# Reading a nanobody interface with methylglyoxal synthase

The target is bacterial methylglyoxal synthase: MKKTTRTMAAHKHVALVAHDNCKGELLRWVTENKEKLQRHFLYATGTTGHMLSKETGLAIKSMISGPMGGDQQLGALISEGKIDVLIFFWDPLNAVPHDPDVKALLRIASVWNIPVATNRASAKFLFSSSLMEQEVQIEIPDYQAYLAERT

The starting nanobody, numbered sequentially along its chain, is: QVQLQESGGGLVQPGSSLRLSCAASGFTFSTFSMHWVRQAPGKGPEWVSSIGVDSGTINYATSVKGRFSISRDNPSKTLYLQMNSLRPEDSAVYYCAALGFIFSGDGVSLEVYRGQGTQVTVSS

Structure prediction before any mutation:
């Protein structure tokens, strides 16, 4: 697939996602990092967004979809360059029906070359980077070229 | 089964307006970016405009910017193209296209769908 570039702005678009059993851990991490996070635009799936906004007071856009889950909406936003960072605390030991699709989201995030943290340690390293506060240029698939080849 | 059905084309005079519609079914419309592509006789396909899933990302080809307006209505699964100040060089078959992911079990696939097109002819 042909490549192009896009620029992440200094204020990042951060998606906050957790499996049900990891919502408490995500809430703790978000609360601990509230000052850093409030400088960015925050997005979350389903009831996670409502819970985080209520408990922390942060402005969080919740993704609620009818028959499809918020993970499909999030994947689409990543592919459109609307998400710069994915924080996704998932439960590797206890899969629950309707939890966000781990493999699909991680694959999409890898293809669109965005930073991902799947645990608090990785999130700590990521948010300690000065790059979180700077413009960053990344290489991504050329989606328009892909479409042109198939239309 | 996926369907994209374009309508609203026709024969019009220069300076006229037309509104194209594309009715979608068989996929999750709200998670697909939507696009208009046109093809004039003897030429390759030309991208016209795109609209993202949340209607917040809208782009136009330089040849139509300021004259054409793309929009979508997710509840009715319909894509629109308002074409104003039409010119003879806008004559083409206009195709609706959809680009998005399908989440299927343990996988994901990137899909492109295209309709059959609607003819727009701008002539004196």
């Amino acid at each position: 697939m042909k490549k192009t570039t896009r620029t992440m702005a200094a204020h990042k678009h951060v998606a906050l996602v957790a499996h049900d059993n990891c919502k408490g851990e995500l809430l703790r991490w978000v609360t601990e990092n509230k000052e850093k996070l409030q400088r960015h635009f925050l997005y979350a799936t389903g009831t996670t967004g409502h819970m985080l906004s209520k408990e922390t007071g942060l402005a969080i856009k919740s993704m609620i979809s009818g028959p499809m889950g918020g993970d499909q909406q999030l994947g689409a936003l990543i592919s459109e360059g609307k998400i710069d960072v994915l924080i996704f605390f998932w439960d590797p030991l206890n899969a629950v029906p309707h939890d966000p699709d781990v493999k699909a989201l991680l694959r999409i995030a890898s293809v669109w070359n965005i930073p991902v943290a799947t645990n608090r340690a990785s999130a700590k390293f990521l948010f300690s980077s000065s790059l979180m506060e700077q413009e960053v240029q990344i290489e991504i698939p050329d989606y328009q070229a892909y479409l042109a080849e198939r239309t | 089964q996926v369907q994209l059905q374009e309508s609203g084309g026709g024969l019009v005079q220069p300076g006229s307006s037309l509104r194209l519609s594309c009715a979608a079914s068989g996929f999750t419309f709200s998670t697909f970016s939507m696009h208009w592509v046109r093809q004039a006789p003897g030429k390759g396909p030309e991208w016209v405009s795109s609209i993202g899933v949340d209607s917040g990302t809208i782009n136009y080809a330089t040849s139509v910017k300021g004259r054409f307006s793309i929009s979508r209505d997710n509840p009715s699964k319909t894509l629109y193209l308002q074409m104003n100040s039409l010119r003879p060089e806008d004559s083409a078959v206009y195709y609706c296209a959809a680009l998005g992911f399908i989440f299927s079990g343990d996988g994901v696939s990137l899909e492109v769908y295209r309709g059959q097109g609607t003819q727009v002819t701008v002539s004196s």

All structures and binding outcomes here are computed predictions, not measurements.

## CDR1 and CDR2

Problem: Binder Ser33, in CDR1, only grazes target Glu80. Does Ser33 to Thr favour or disfavour binding?

Solution: It favours predicted binding, and this variant becomes the baseline, the design to beat. Thr33 hydrogen-bonds to Glu80 and rests against it; the added methyl may help orient the hydroxyl.

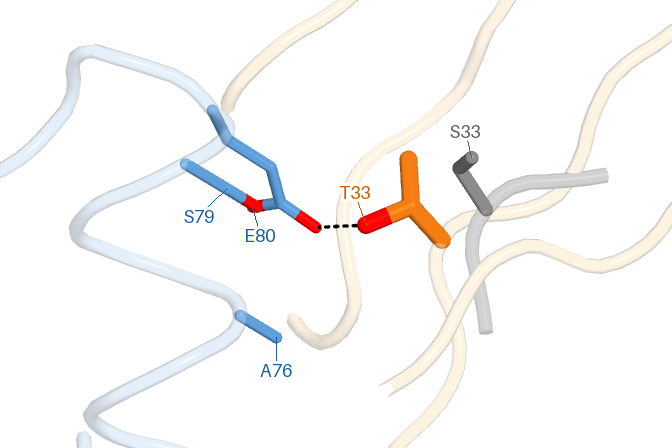
Ser33 to Thr is shown near target Ala76, Ser79 and Glu80, with the old side chain gray, the new orange and target residues blue. The close-ups each come from a single predicted structure, whose polar contacts are dashed; the text follows the consensus of the predictions, so the two can differ.

Problem: Binder Thr31 touches target Gln72 and Gln73, while Val53, in CDR2, meets target Ala76 and Leu77. True or false: combining Thr31 to Phe with Val53 to Ile loosens binding.

Solution: False; modelled binding tightens, and both substitutions join the baseline. Phe31 retains both glutamines, and Ile53 additionally reaches Gln73. Larger side chains probably cover this helix better, though neither earns the credit alone.

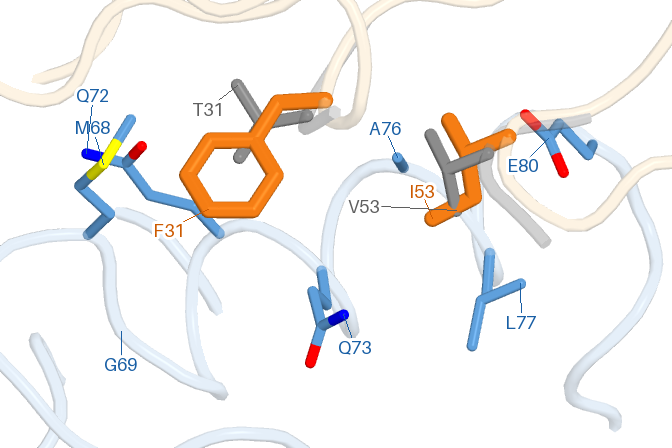
Thr31 to Phe and Val53 to Ile appear with target Gln72, Gln73, Ala76 and Leu77.

Problem: Binder Phe31 lies against target Gln72 and Gln73. Is binding preserved, improved or reduced following Phe31 to Gln?

Solution: Reduced, in the prediction, so Phe31 stays. Gln31 hydrogen-bonds to Gln72 but loses Gln73, suggesting that one polar bond cannot replace the ring's broad surface.

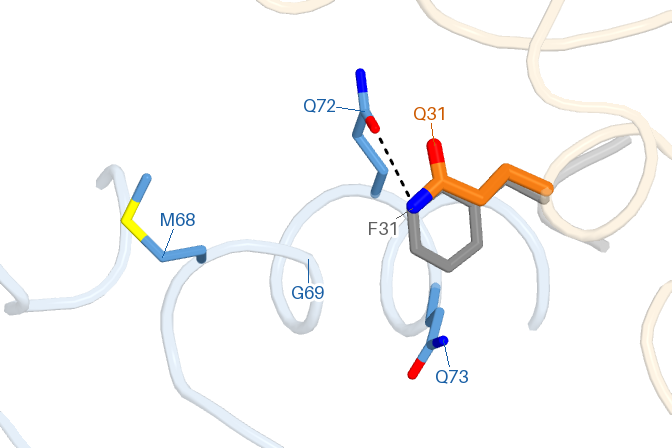
Phe31 to Gln appears with target Gln72 and Gln73.

Problem: In CDR2, Thr57 skims target Glu80 and Lys82, and Asn59 skims target Gln144. If Thr57 to Trp and Asn59 to Ile were the only changes, would binding remain the same?

Solution: No, it is expected to fall sharply, and both are dropped. The binder cannot be placed reliably, so no contacts explain the loss.

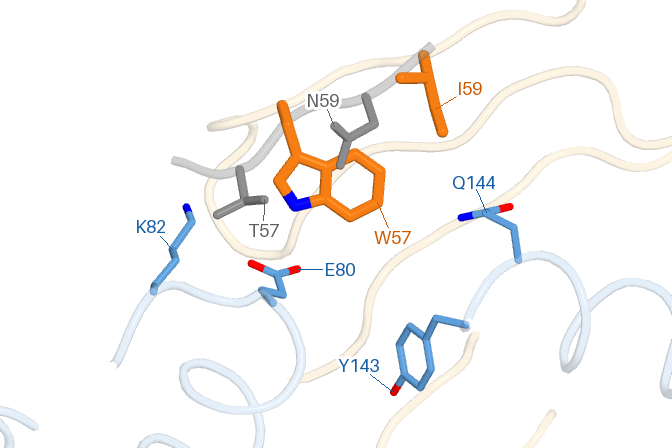
Thr57 to Trp and Asn59 to Ile appear with target Glu80, Lys82 and Gln144.

## CDR3 and its CDR1 neighbours

Problem: Gly107, in CDR3, hardly reaches target Arg107. Hypothetically, would Gly107 to Asp make binding worse or better?

Solution: Neither, as modelled, and the baseline stands. The aspartate forms a salt bridge with the arginine, perhaps only repaying the cost of shedding water.

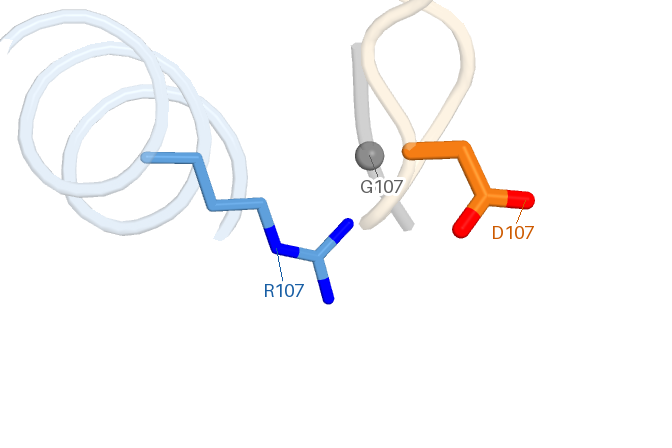
Gly107 to Asp appears with target Arg107.

Problem: His35, in CDR1, contacts target Tyr143 and Leu147. Is binding diminished in the His35 to Val variant?

Solution: Yes, predicted binding is greatly diminished, so His35 stays. Val35 keeps only Leu147, and binder Thr33 loses its packing against target Glu80. The shorter, branched side chain probably fits poorly.

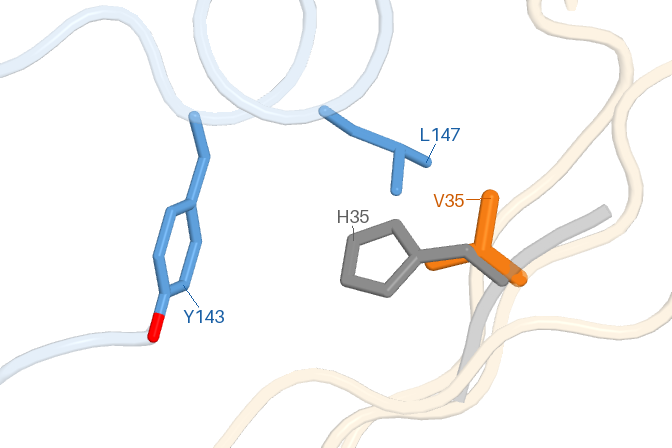
His35 to Val appears with target Tyr143 and Leu147.

Problem: In CDR3, Val108 sits against target Ala104, Arg107 and Ile108, and Val112 against target Tyr146 and Leu147. Comment on whether Val108 to Tyr with Val112 to His favours binding.

Solution: The pair disfavours computed binding and is discarded. Tyr108 retains only Arg107, while His112 makes glancing contacts. Lost hydrophobic packing is a plausible cause, but either substitution could contribute.

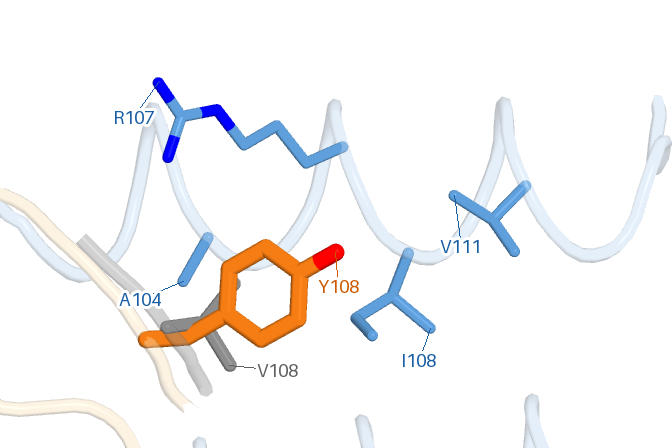
Val108 to Tyr appears with target Ala104, Arg107 and Ile108.

Problem: Thr28, in CDR1, has no stable target contact; Phe101, in CDR3, touches target Gly75, Ser79, Ile108 and Trp112. True or false: Thr28 to Tyr with Phe101 to Tyr weakens binding.

Solution: False; predicted binding is roughly equal, and the baseline stands. Tyr28 finds no steady partner. Tyr101 keeps Ile108 and hydrogen-bonds to Trp112, but leaves Gly75 and Ser79.

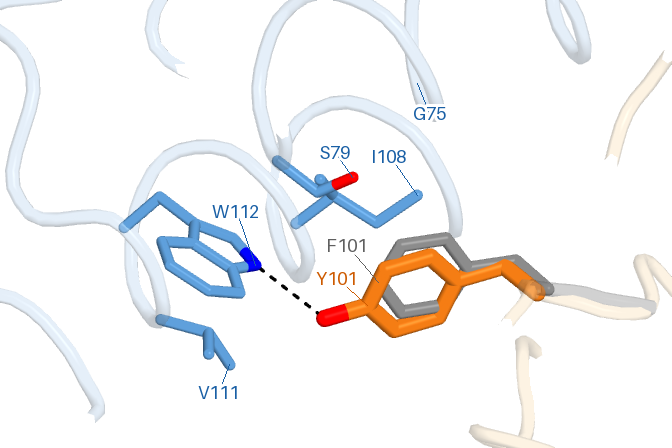
Phe101 to Tyr appears with target Gly75, Ser79, Ile108 and Trp112.

Problem: Binder Val112 leans on target Tyr146 and Leu147. Is binding preserved, improved or reduced following Val112 to Ala?

Solution: Preserved, in the model, and Val112 stays. Ala112 scarcely reaches either residue, but binder Leu99 picks up Leu147, possibly compensating.

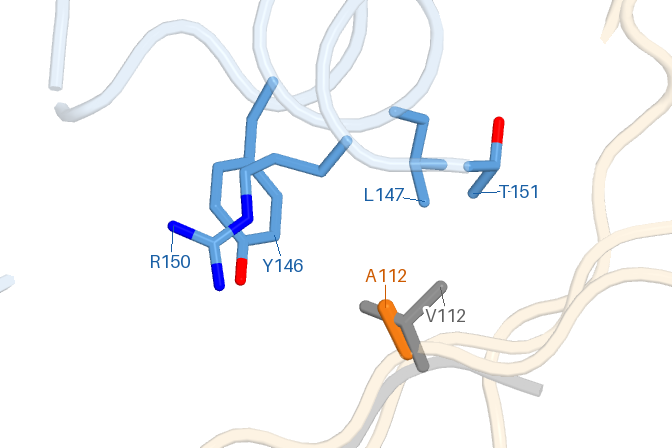
Val112 to Ala appears with target Tyr146 and Leu147.

## Along the target's central helices

Problem: Binder Phe31 covers target Gln72 and Gln73. If Phe31 to Glu were the only difference from the baseline, would binding remain the same?

Solution: No, it is predicted to decrease steeply, so Phe31 remains. Glu31 touches only Gln72. Glutamine also lost Gln73 but fared less badly, suggesting an extra penalty for an unpaired charge.

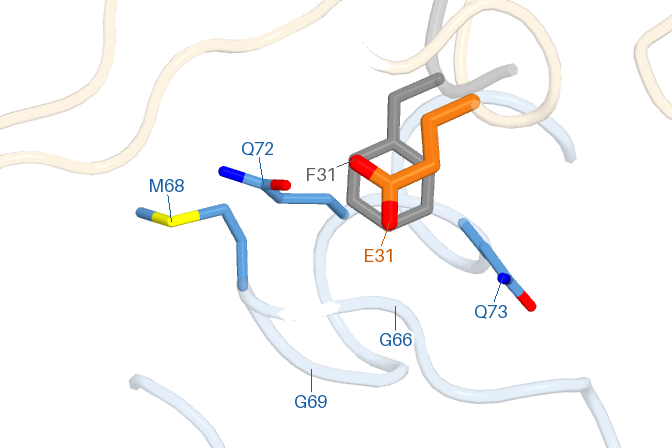
Phe31 to Glu appears with target Gly69, Gln72 and Gln73.

Problem: Binder Val108 nestles among target Ala104, Arg107 and Ile108. Would Val108 to Glu make this binder worse or better?

Solution: Worse, by prediction, and valine is retained. Glu108 merely brushes Arg107, without a salt bridge. Like the tyrosine variant, this suggests a site suited to a compact hydrophobic group.

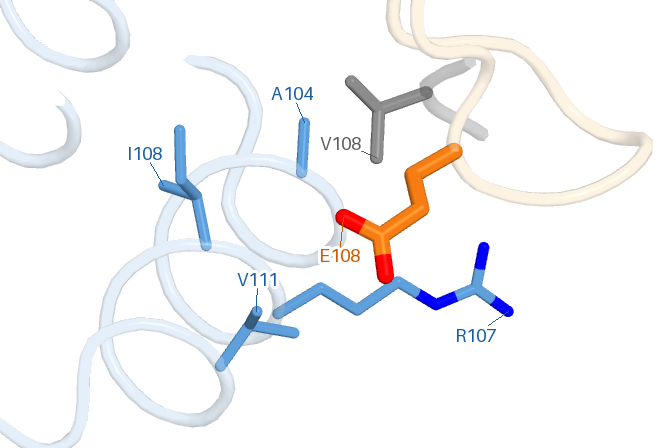
Val108 to Glu appears with target Ala104, Arg107 and Ile108.

Problem: Binder Ile53 contacts target Gln73, Ala76 and Leu77, with a backbone hydrogen bond to target Glu80. Is binding diminished in the Ile53 to Leu variant?

Solution: Yes, computed binding drops heavily, and Ile53 stays. No dependable binding arrangement emerges, so contacts cannot say why.

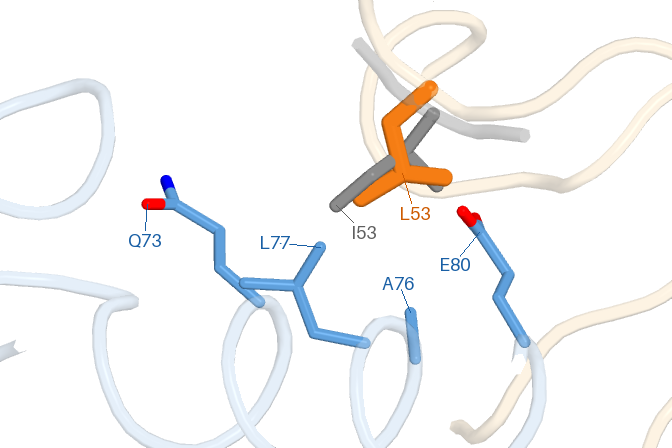
Ile53 to Leu appears with target Gln73, Ala76, Leu77 and Glu80.

Problem: Binder Phe101 still meets target Gly75, Ser79, Ile108 and Trp112. Comment on whether Phe101 to Tyr alone favours or disfavours binding.

Solution: It favours predicted binding and enters the baseline. The ring keeps Ile108, and a new hydrogen bond to Trp112 apparently outweighs the lost packing. Thr28 to Tyr may have masked this gain earlier, though the contacts do not show how.

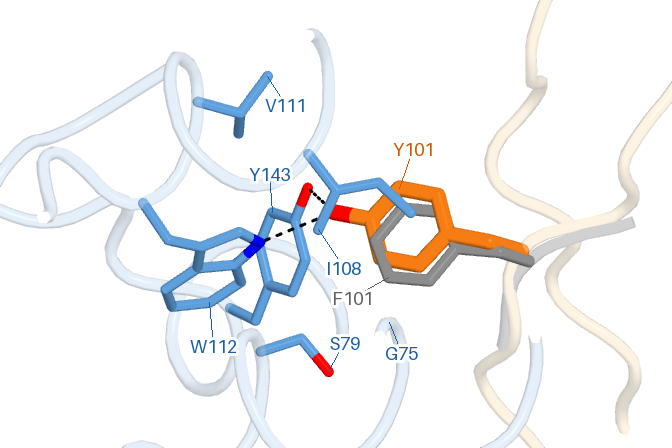
Phe101 to Tyr appears with target Ser79, Ile108 and Trp112.

## Across the three binding loops

Problem: Gly56, in CDR2, has no consistent target partner. True or false: the Gly56 to Asp variant binds less tightly than the baseline.

Solution: False; modelled binding is about equal, and Gly56 is kept. Asp56 forms a salt bridge with target Lys82, possibly too exposed to water to add much.

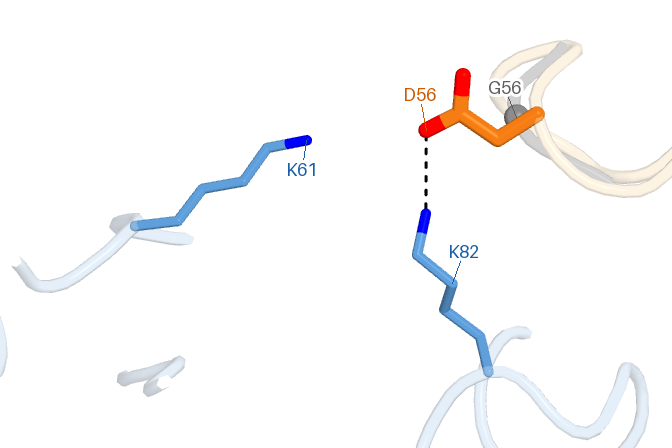
Gly56 to Asp appears with target Lys61 and Lys82.

Problem: With Tyr101 in the binder, Ile53 touches target Gln73, Ala76, Leu77 and Glu80. Is binding preserved, improved or reduced following Ile53 to Leu now?

Solution: Greatly reduced, again by prediction, so Ile53 remains. Leu53 keeps the backbone hydrogen bond but packs against Ala76 alone. Isoleucine and valine both branch next to the backbone, a shape that seems to suit this helix.

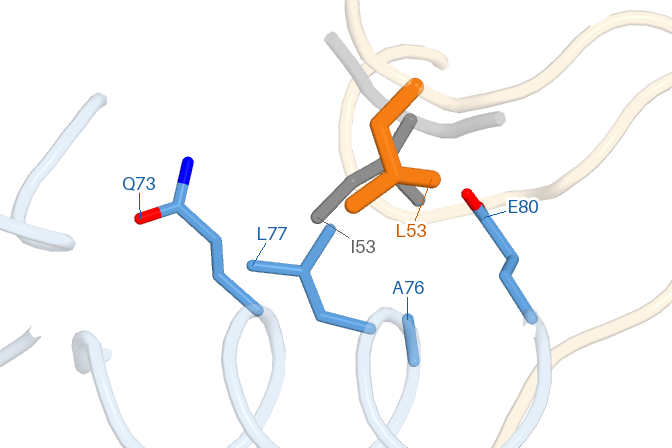
Ile53 to Leu appears with target Gln73, Ala76, Leu77 and Glu80.

Problem: Binder His35 now rests on target Leu147. If His35 to Phe were the only change, would binding remain the same?

Solution: No, it is expected to decrease, and histidine stays. Phe35 still touches Leu147, so that contact does not explain the loss. Since valine also fared poorly, both histidine's shape and its polarity may matter.

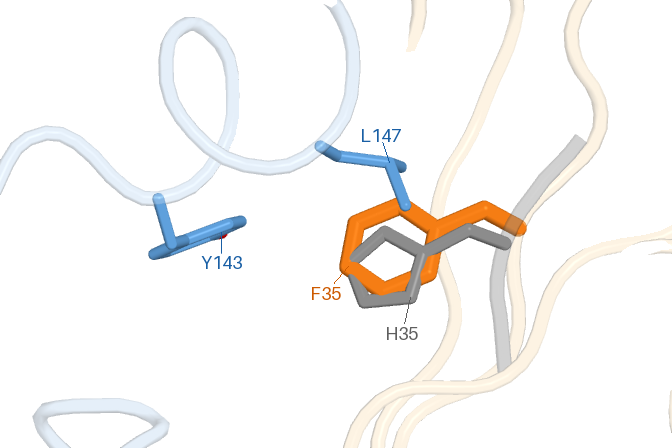
His35 to Phe appears with target Tyr143 and Leu147.

Problem: Binder Thr33 hydrogen-bonds to target Glu80, while Ser104, in CDR3, grazes target Asp101. Hypothetically, would Thr33 to Ser with Ser104 to Asp make binding worse or better?

Solution: Much worse, as computed; neither is kept. Ser33 loses the hydrogen bond, and Asp104 has no steady partner. Undoing the earlier threonine gain probably hurts, although a negative charge near Asp101 could too.

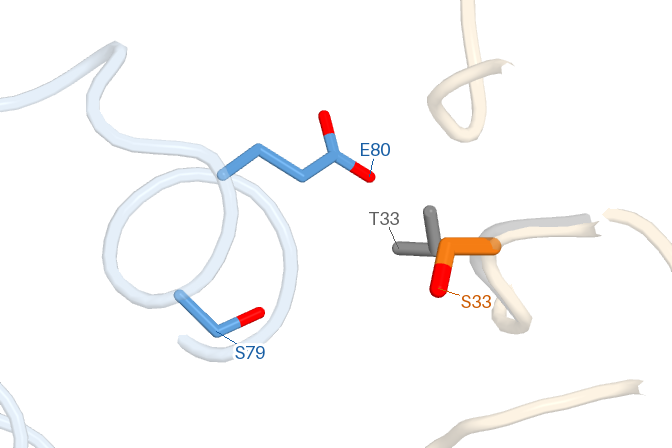
Thr33 to Ser appears with target Ser79 and Glu80.

Problem: In CDR3, Phe103 contacts target Asp71, Gln72, Asp101, Ala104 and Ile108, while Gly107 skims target Arg107. Is binding diminished by Phe103 to Tyr with Gly107 to Asp?

Solution: Yes, predicted binding is diminished, and the baseline stands. Tyr103 hydrogen-bonds to the Asp71 backbone but loses Asp101 and Ile108; Asp107 again pairs with the arginine. The aspartate alone was neutral on an earlier baseline, making tyrosine the likelier cause.

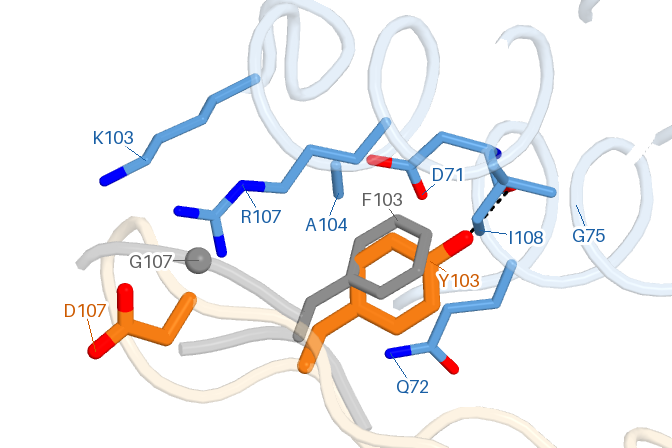
Phe103 to Tyr and Gly107 to Asp appear with target Asp71, Gln72, Ala104 and Arg107.

## The whole interface

The best design carries Thr31 to Phe, Ser33 to Thr, Val53 to Ile and Phe101 to Tyr, and is predicted, with a confidently modelled interface, to bind far better than the start.

Its sequence is: QVQLQESGGGLVQPGSSLRLSCAASGFTFSFFTMHWVRQAPGKGPEWVSSIGIDSGTINYATSVKGRFSISRDNPSKTLYLQMNSLRPEDSAVYYCAALGYIFSGDGVSLEVYRGQGTQVTVSS

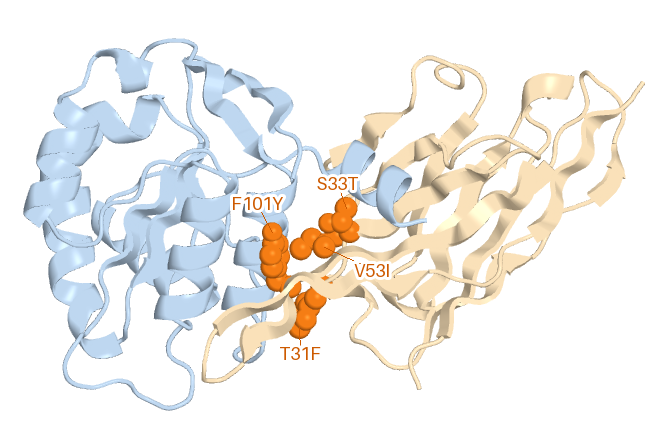
The final complex shows the target in pale blue and the binder in pale orange, with substituted side chains as orange spheres.

Along the target helix from Gln72 to Glu80, the predictions favour an aromatic ring at binder position 31, a hydrogen-bonding threonine at 33 and isoleucine at 53. Around target Ala104, Ile108 and Trp112, they favour tyrosine at binder position 101, compact valine at 108 and probably phenylalanine at 103. Beside target Leu147, they prefer histidine at binder position 35, while 112 tolerates a smaller side chain.

They argue against glutamine or glutamate at binder position 31, valine or phenylalanine at 35, leucine at 53 and glutamate at 108. Added salt bridges bring no clear predicted gain, whereas close packing with well-placed hydrogen bonds does.